# Editing a minibinder against an H-NS-like protein

The target is a Burkholderiales protein containing a DNA-binding H-NS-like C-terminal domain.

Target sequence: MRTAEQEAVLRSVRKLVAFWQITADELAGIPEPVRVQEPVRVPVLKYRHPRTGETWDGEGAQPTWLREALTRQGYTVEELRLPQSESASEA

Starting binder, 92 residues: SIIAVREGDYYNEYYLFDKNGNELIYIRIDRDFRYRIETKDKRLKRYEKELRDALDFIIKNAKAFSREEIWNIKTYLIRAFLIKARRILRSQ

Structure prediction before any mutation:
């Protein structure tokens, strides 16, 4: 049993989908989206742990592995920082 | 054009790519009440407001539903939007 508020939301959503001319058959039978497990956006990695390989793109809160590397494992920022230029020549 | 989805524990990410692999739309929805929409194609930009308005309405009324019901409504709407967007691009 649905409340009036629930009915209003469902009606509004269905009305918009109908306005877009998307049918139930299209939603049920449309080609399945490609499912990915890895992030699709390619982050620009700024840090990497030299032994574990853990990485960080510099966005958001500092990861625990980086804090431990700097405080408990004796690494410097320079040792963990990845080069931002691709100066390596490629054959 | 390709619709891709990445399912996470706390949010899903949805993508629309053109045939060359360029990202045209990015949508993230949380299990909470946050979302993000980035529309990079100008032809699709005009429809972004319709999606935002609908998502905002769903979120405004989320207390009327269980969290699972809200999740299903949001994912239904986003799938429909991406189908619409792909159709617009293919009509070009």
């Amino acid at each position: 049993m649905r409340t009036a508020e629930q009915e209003a939301v469902l009606r509004s959503v269905r009305k918009l989908v109908a306005f877009w001319q998307i049918t139930a058959d299209e939603l049920a039978g449309i080609p399945e989206p490609v499912r990915v497990q890895e992030p699709v956006r390619v982050p620009v990695l700024k840090y990497r742990h030299p032994r574990t390989g853990e990485t960080w793109d510099g966005e958001g809160a500092q990861p625990t592995w980086l804090r431990e590397a700097l405080t408990r494992q004796g690494y410097t920022v320079e040792e963990l920082r990845l080069p931002q230029s691709e100066s390596a020549s490629e054959a | 054009s390709i619709i891709a989805v990445r399912e996470g524990d706390y949010y899903n990410e949805y993508y629309l790519f053109d045939k060359n692999g360029n990202e045209l739309i990015y949508i993230r929805i949380d299990r909470d009440f946050r979302y993000r929409i980035e529309t990079k194609d100008k032809r699709l930009k005009r429809y972004e407001k319709e999606l935002r308005d609908a998502l905002d309405f769903i979120i405004k009324n989320a207390k009327a539903f269980s969290r699972e019901e809200i999740w299903n409504i949001k994912t239904y709407l986003i799938r429909a939007f991406l189908i619409k967007a792909r159709r617009i691009l293919r009509s070009q």

The binder's two helices rest against a largely hydrophobic target surface that includes Val9, Leu10, Val13, Val17 and Trp20. Its first strand pairs with an extended target loop through backbone hydrogen bonds to Val34 and Val36. All structures and binding effects here are computed, not measured in a laboratory.

Each trial edits the binder and is compared with the parent sequence, the best design up to that point.

## Trial 1

Assume the binder has glutamine in place of Glu69 and phenylalanine in place of Ile83. Is binding predicted to drop?

Prediction: No, it stays about level. In helix 2, Phe83 keeps isoleucine's packing against target Ile22 and Ile30 and trades Leu27 for Glu26, suggesting room for a larger hydrophobic group. Position 69 hardly engages the target either way. The parent sequence stands.

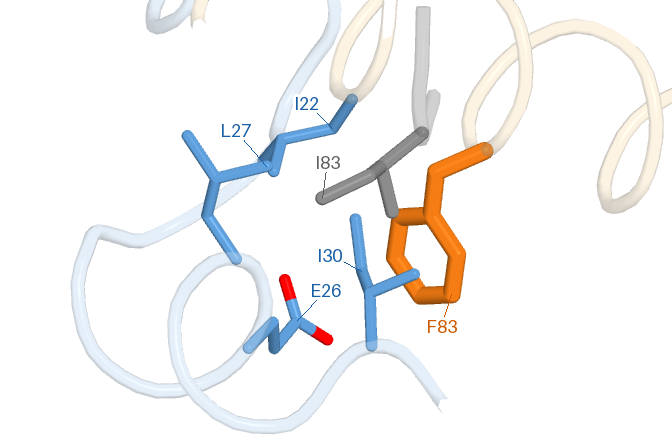
Phenylalanine in place of Ile83 near target Ile22 and Ile30, with the old side chain gray, the new orange and target residues blue. These views use one predicted model apiece and draw its polar contacts as dashes; only those that persist from model to model count as bonds in the text.

## Trial 2

Is this binder improved by glutamate in place of Val5 and phenylalanine in place of Arg6?

Prediction: It appears not; little changes. Position 5 stops packing against target Arg35 but keeps its backbone bonds, and position 6 still lies along target Val36 to Pro39. Backbone pairing may explain this strand's tolerance. Neither edit is kept.

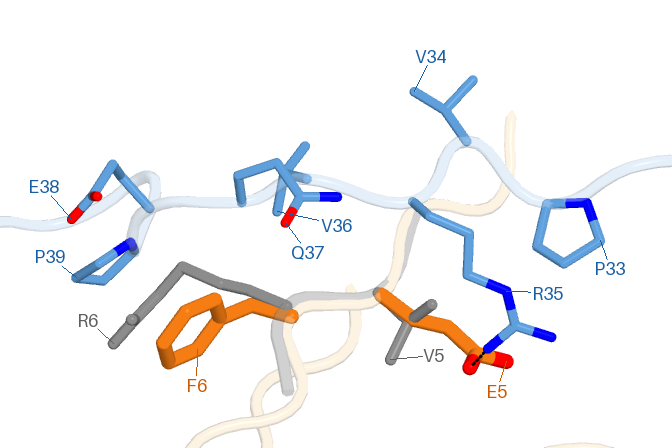
Glutamate in place of Val5 and phenylalanine in place of Arg6, along target Pro33 to Pro39.

## Trial 3

Up, down or flat: how does binding respond to tryptophan in place of Ala54 and valine in place of Phe81?

Prediction: Sharply down, with no reliable bound arrangement. Ala54 grazes target Leu16, so tryptophan may crowd that spot, while valine removes a ring that rests against target Trp20. Either could be responsible, and both are dropped.

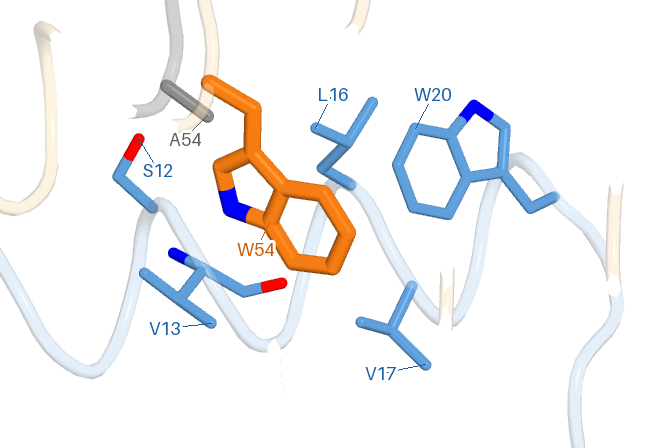
Tryptophan in place of Ala54, overlaid on the earlier pose near target Leu16 and Trp20.

## Trial 4

Suppose the binder has lysine in place of Val5 and tyrosine in place of Glu23. Is binding expected to drop?

Prediction: No, it rises. Lys5 keeps target Pro33 and Val34 but loses Arg35 and Val36. Loop position 23 trades a salt bridge with target Arg41 for packing against Val42. The binder shifts, bringing its Tyr47 and Leu51 against target Trp20, which may help. Neither edit alone can be credited; both enter the parent sequence.

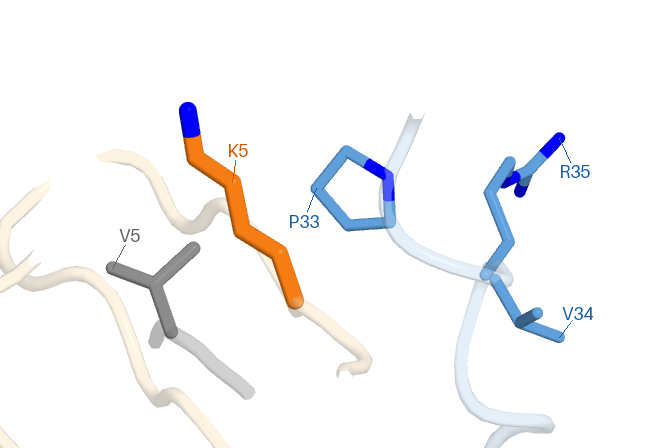
Lysine in place of Val5, beside target Pro33, Val34 and Arg35.

## Trial 5

Does isoleucine in place of Tyr15 improve the binder?

Prediction: Apparently not; binding is similar. This strand 2 position lets go of target Val40 and Val42, and the shifted binder loses Lys5's bond to target Val34. Those contacts seem dispensable here. Tyr15 stays.

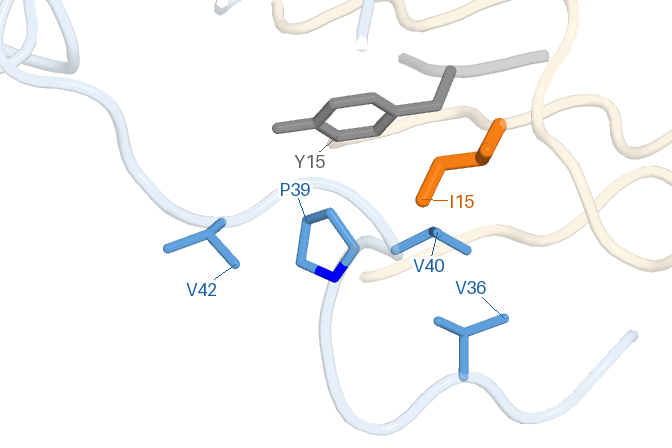
Isoleucine in place of Tyr15, near target Val40 and Val42.

## Trial 6

Does binding go up, go down or stay flat with tryptophan in place of both Ile73 and Tyr76?

Prediction: Far down, and the binder cannot be placed confidently. In the parent sequence, which is retained, these helix 2 residues cover target Leu10, Val13, Val17 and Leu27. Two bulky indoles probably overfill a closely fitted surface.

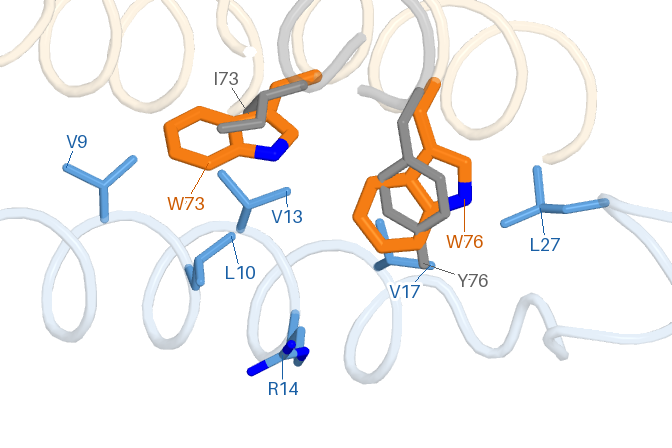
Tryptophan in place of Ile73 and Tyr76, near target Leu10, Val13, Val17 and Leu27.

## Trial 7

Assume phenylalanine in place of Tyr26 and threonine in place of Arg28. Does predicted binding fall?

Prediction: No, it holds roughly level. Neither original strand 3 residue contacts the target steadily. Phe26 now meets target Val42, to no evident benefit, while Thr28 stays unengaged. Neither is adopted.

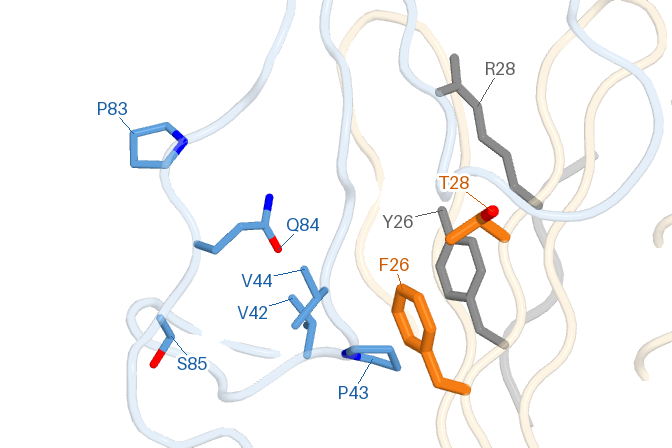
Phenylalanine in place of Tyr26 and threonine in place of Arg28, near target Val42 and Pro43.

## Trial 8

Is the binder improved by isoleucine in place of Tyr35 and valine in place of Leu77?

Prediction: It appears not; binding worsens greatly, leaving no trustworthy complex. Leu77 reaches target Trp20, and valine may be too short for that. Tyr35, in strand 4, lacks a steady target contact but might support the binder's fold. Both edits are discarded.

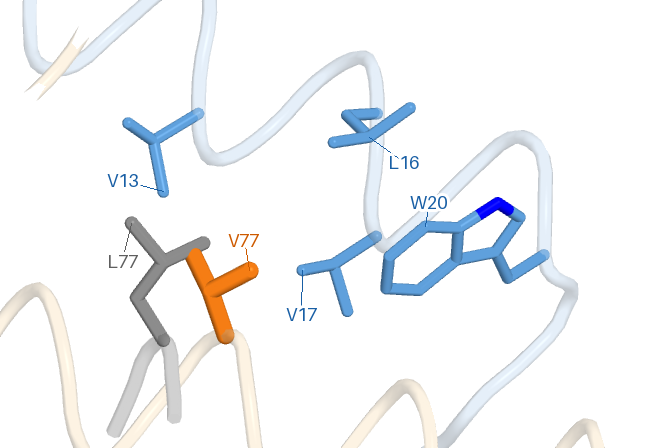
Valine in place of Leu77, near target Val13 and Trp20.

## Trial 9

Up, down or flat: what follows from glutamate in place of Lys5 and Tyr35, histidine in place of Tyr23 and valine in place of Arg36?

Prediction: Steeply down, with the binder's placement uncertain. Glutamate at position 5 is tolerated in trial 2, which points tentatively to the other edits. As in trial 8, losing Tyr35 might disturb the fold, though neither trial isolates it. The parent sequence stands.

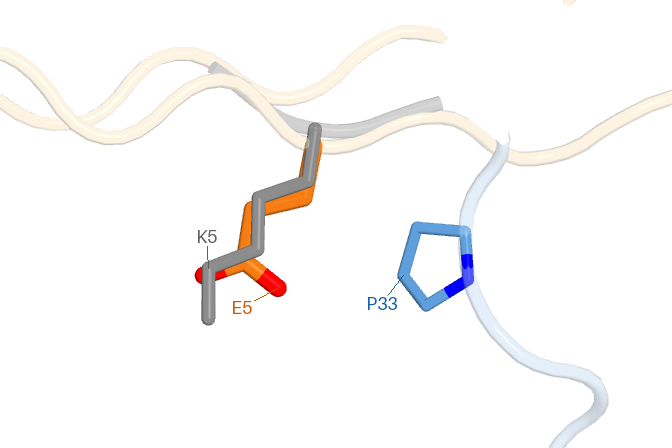
Glutamate in place of Lys5, overlaid on the earlier pose beside target Pro33.

## Trial 10

With asparagine in place of Lys63, is binding predicted to drop?

Prediction: No, it stays about the same. Neither side chain at this helix 1 position holds onto the target, and binder Leu51 leaves target Trp20 without apparent cost. Lys63 remains.

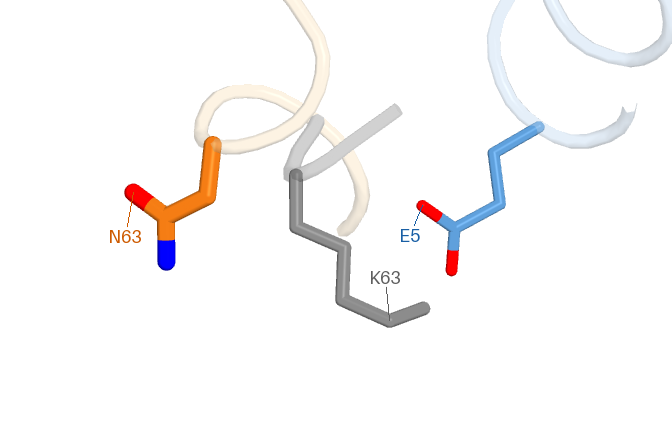
Asparagine in place of Lys63, with target Glu5.

## Trial 11

Is the binder improved by tyrosine in place of Lys5, isoleucine in place of Tyr23, glutamine in place of Phe65 and methionine in place of Arg79?

Prediction: It seems not; binding is far worse, and no dependable pose emerges. Polar glutamine is probably a poor substitute for Phe65's ring against target Gln6, Val9 and Leu10. Methionine also cannot reproduce arginine's hydrogen bond to the target's Leu27 backbone. The cause is not isolated, and all four edits are dropped.

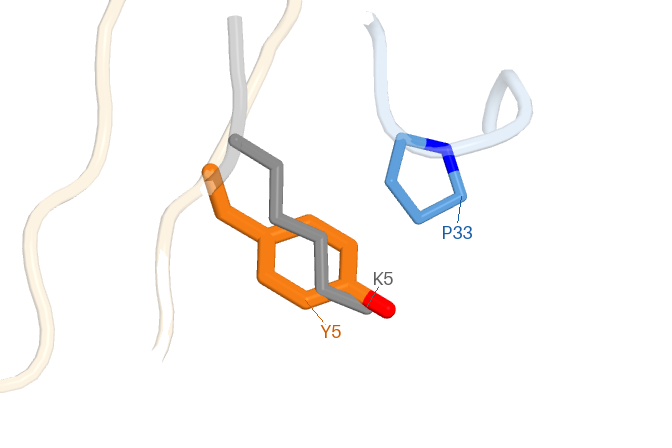
Tyrosine in place of Lys5, beside target Pro33.

## Trial 12

Up, down or flat: how does glutamine in place of Arg36 affect binding?

Prediction: Essentially flat. Arginine only brushes target Gln84, whereas glutamine hydrogen-bonds to the target's Pro43 backbone and touches Leu45. Added contacts this far from the main site seem to bring little, and the edit is set aside.

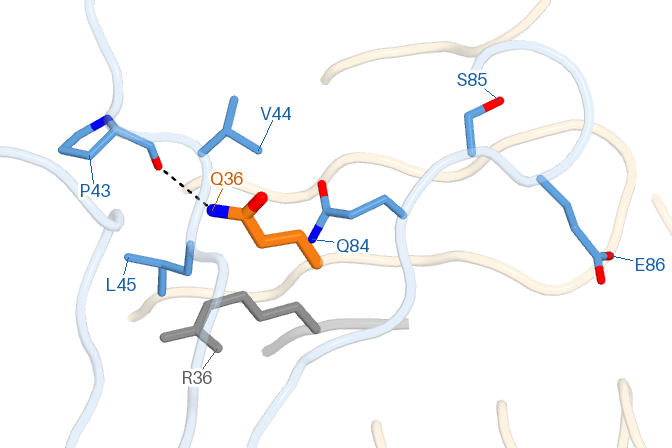
Glutamine in place of Arg36, near target Pro43, Leu45 and Gln84.

## Trial 13

Assume isoleucine in place of Lys5. Is binding expected to weaken?

Prediction: No, it strengthens. Ile5 keeps the same partners, target Pro33 and Val34, but a hydrophobic, beta-branched residue plausibly suits both the strand and the proline ring better. The pose shifts: binder Ile3 gains target Pro31, and binder Glu7 gains Pro33 and a backbone bond to Val34, while some contacts elsewhere lapse. Ile5 joins the parent sequence.

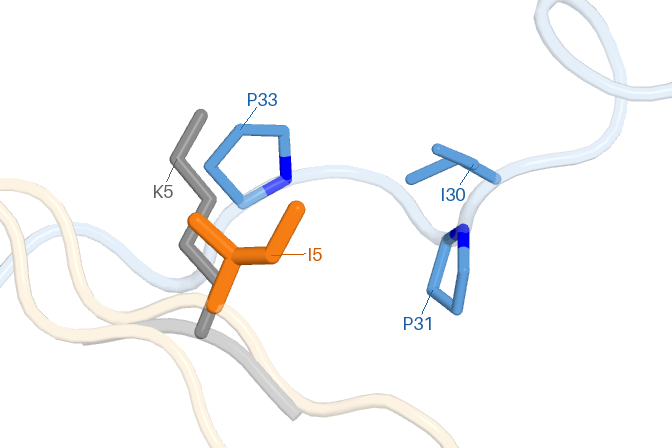
Isoleucine in place of Lys5, near target Ile30, Pro31 and Pro33.

## Trial 14

Do asparagine in place of Asp32 and leucine in place of Ala64 improve the binder?

Prediction: Apparently not; binding worsens. Leu64 keeps the backbone hydrogen bond to target Gln6 and adds packing against target Glu5, while loop position 32 stays unengaged. The binder shifts, separating its Tyr47 from target Trp20 and its Leu77 from target Val13, which may outweigh the gain. Neither edit is kept.

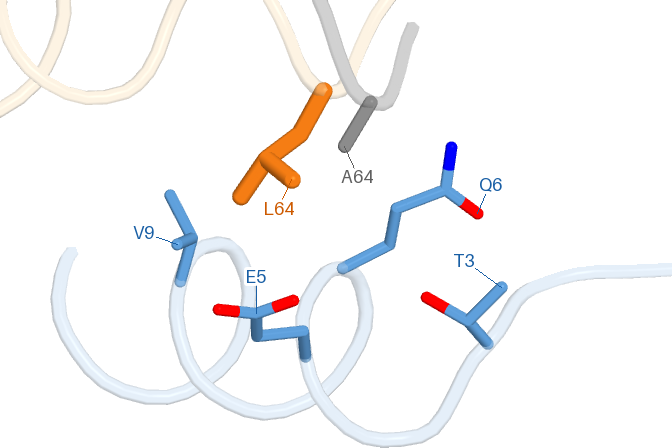
Leucine in place of Ala64, near target Glu5, Gln6 and Val9.

## Trial 15

Up, down or flat: what comes of proline in place of Glu7, lysine in place of Ile58 and methionine in place of Leu51 and Arg79?

Prediction: Far down, without a credible bound structure. Proline lacks the amide hydrogen used in strand pairing and forfeits Glu7's salt bridge with target Arg35. Lysine puts a charge where Ile58 covers target Val13. Both are plausible causes, and the parent sequence is unchanged.

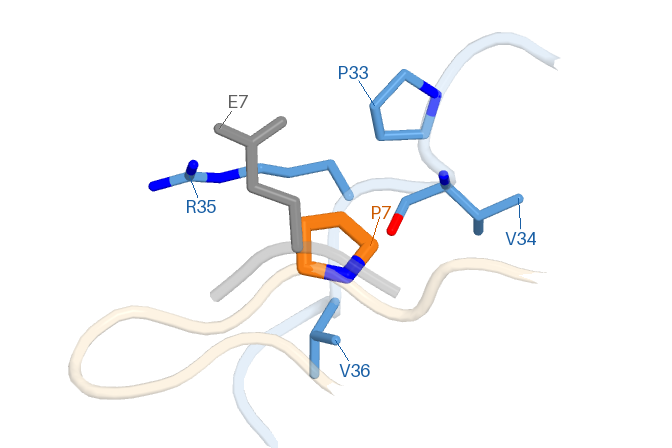
Proline in place of Glu7, overlaid on the earlier pose along target Pro33 to Val36.

## Trial 16

Suppose the binder has alanine in place of Glu7 and tyrosine in place of Gly8. Does predicted binding drop?

Prediction: No, it rises. Ala7 gives up the salt bridge but packs against target Arg35 and keeps the backbone bonds to Val34 and Val36. Where glycine makes only glancing contact, Tyr8 lies against target Val36 and forms a backbone hydrogen bond to Arg35, probably extending the strand's grip. Both edits are carried forward.

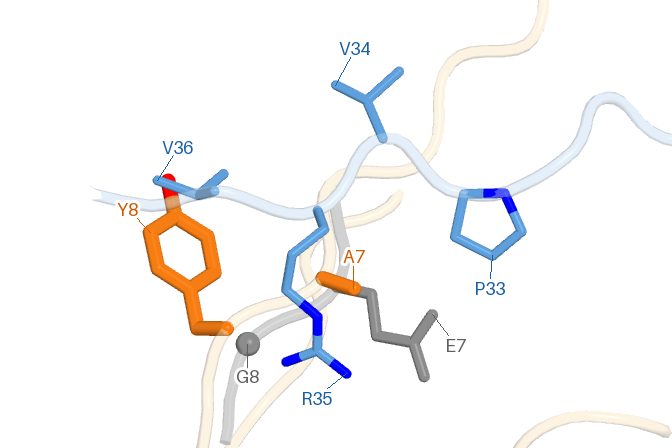
Alanine in place of Glu7 and tyrosine in place of Gly8, along target Pro33 to Val36.

## Trial 17

Is the binder improved by alanine in place of Leu51, lysine in place of Arg79 and leucine in place of Ala64 and Lys84?

Prediction: It appears so. Leu84 may offer target Trp20 a more hydrophobic neighbor than lysine does, while position 51 still only skims that ring. Lys79 keeps target Ile30 but loses the bond to Leu27. Leu64 again reaches target Glu5, as in the less favorable trial 14, so its own contribution is unclear. All four edits are kept.

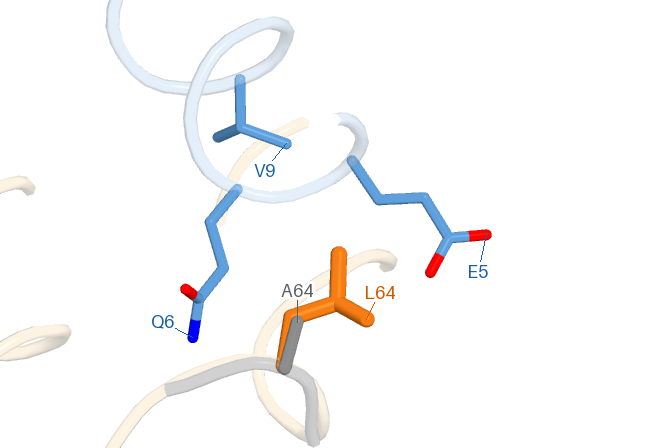
Leucine in place of Ala64, beside target Glu5, Gln6 and Val9.

## What this target wants

Trial 17 gives the best design overall, with a confidently modelled interface and predicted binding far better than at the start.

Final sequence: SIIAIRAYDYYNEYYLFDKNGNYLIYIRIDRDFRYRIETKDKRLKRYEKEARDALDFIIKNAKLFSREEIWNIKTYLIKAFLILARRILRSQ

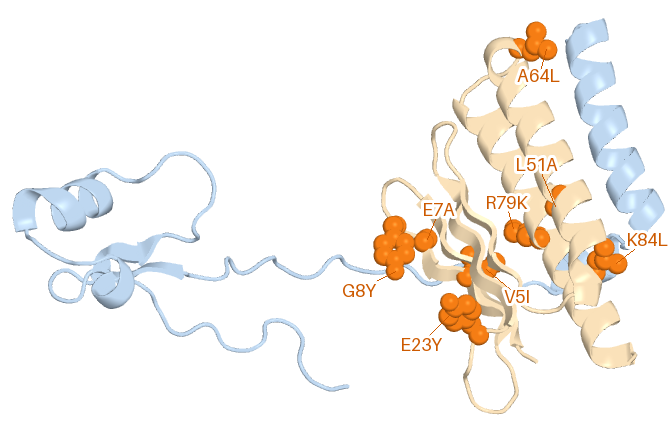
The final complex, with the target pale blue, the binder pale orange and side chains that differ from the start as orange spheres.

The predictions favor closely fitted hydrophobic side chains over the target's helices. Binder Phe57, Ile58, Phe65, Ile73 and Tyr76 cover target Val9, Leu10, Val13 and Val17. Binder Leu77, Ala80, Phe81 and Leu84 surround target Trp20, and binder Ile83 meets target Ile22 and Ile30. Polar groups complete the patch: binder Glu50 hydrogen-bonds to target Trp20, and binder Arg87 forms a salt bridge with target Glu26.

Along target Pro33 to Val36, they favor backbone pairing, with isoleucine at binder position 5 and alanine and tyrosine together at 7 and 8. Contacts gained or lost farther along the target chain generally seem to matter little.

The combined edits suggest avoiding tryptophan at binder positions 54, 73 and 76, smaller residues at 77 and 81, polar ones at 58 and 65, proline in the pairing strand, and replacement of Tyr35, although none of these is tested alone.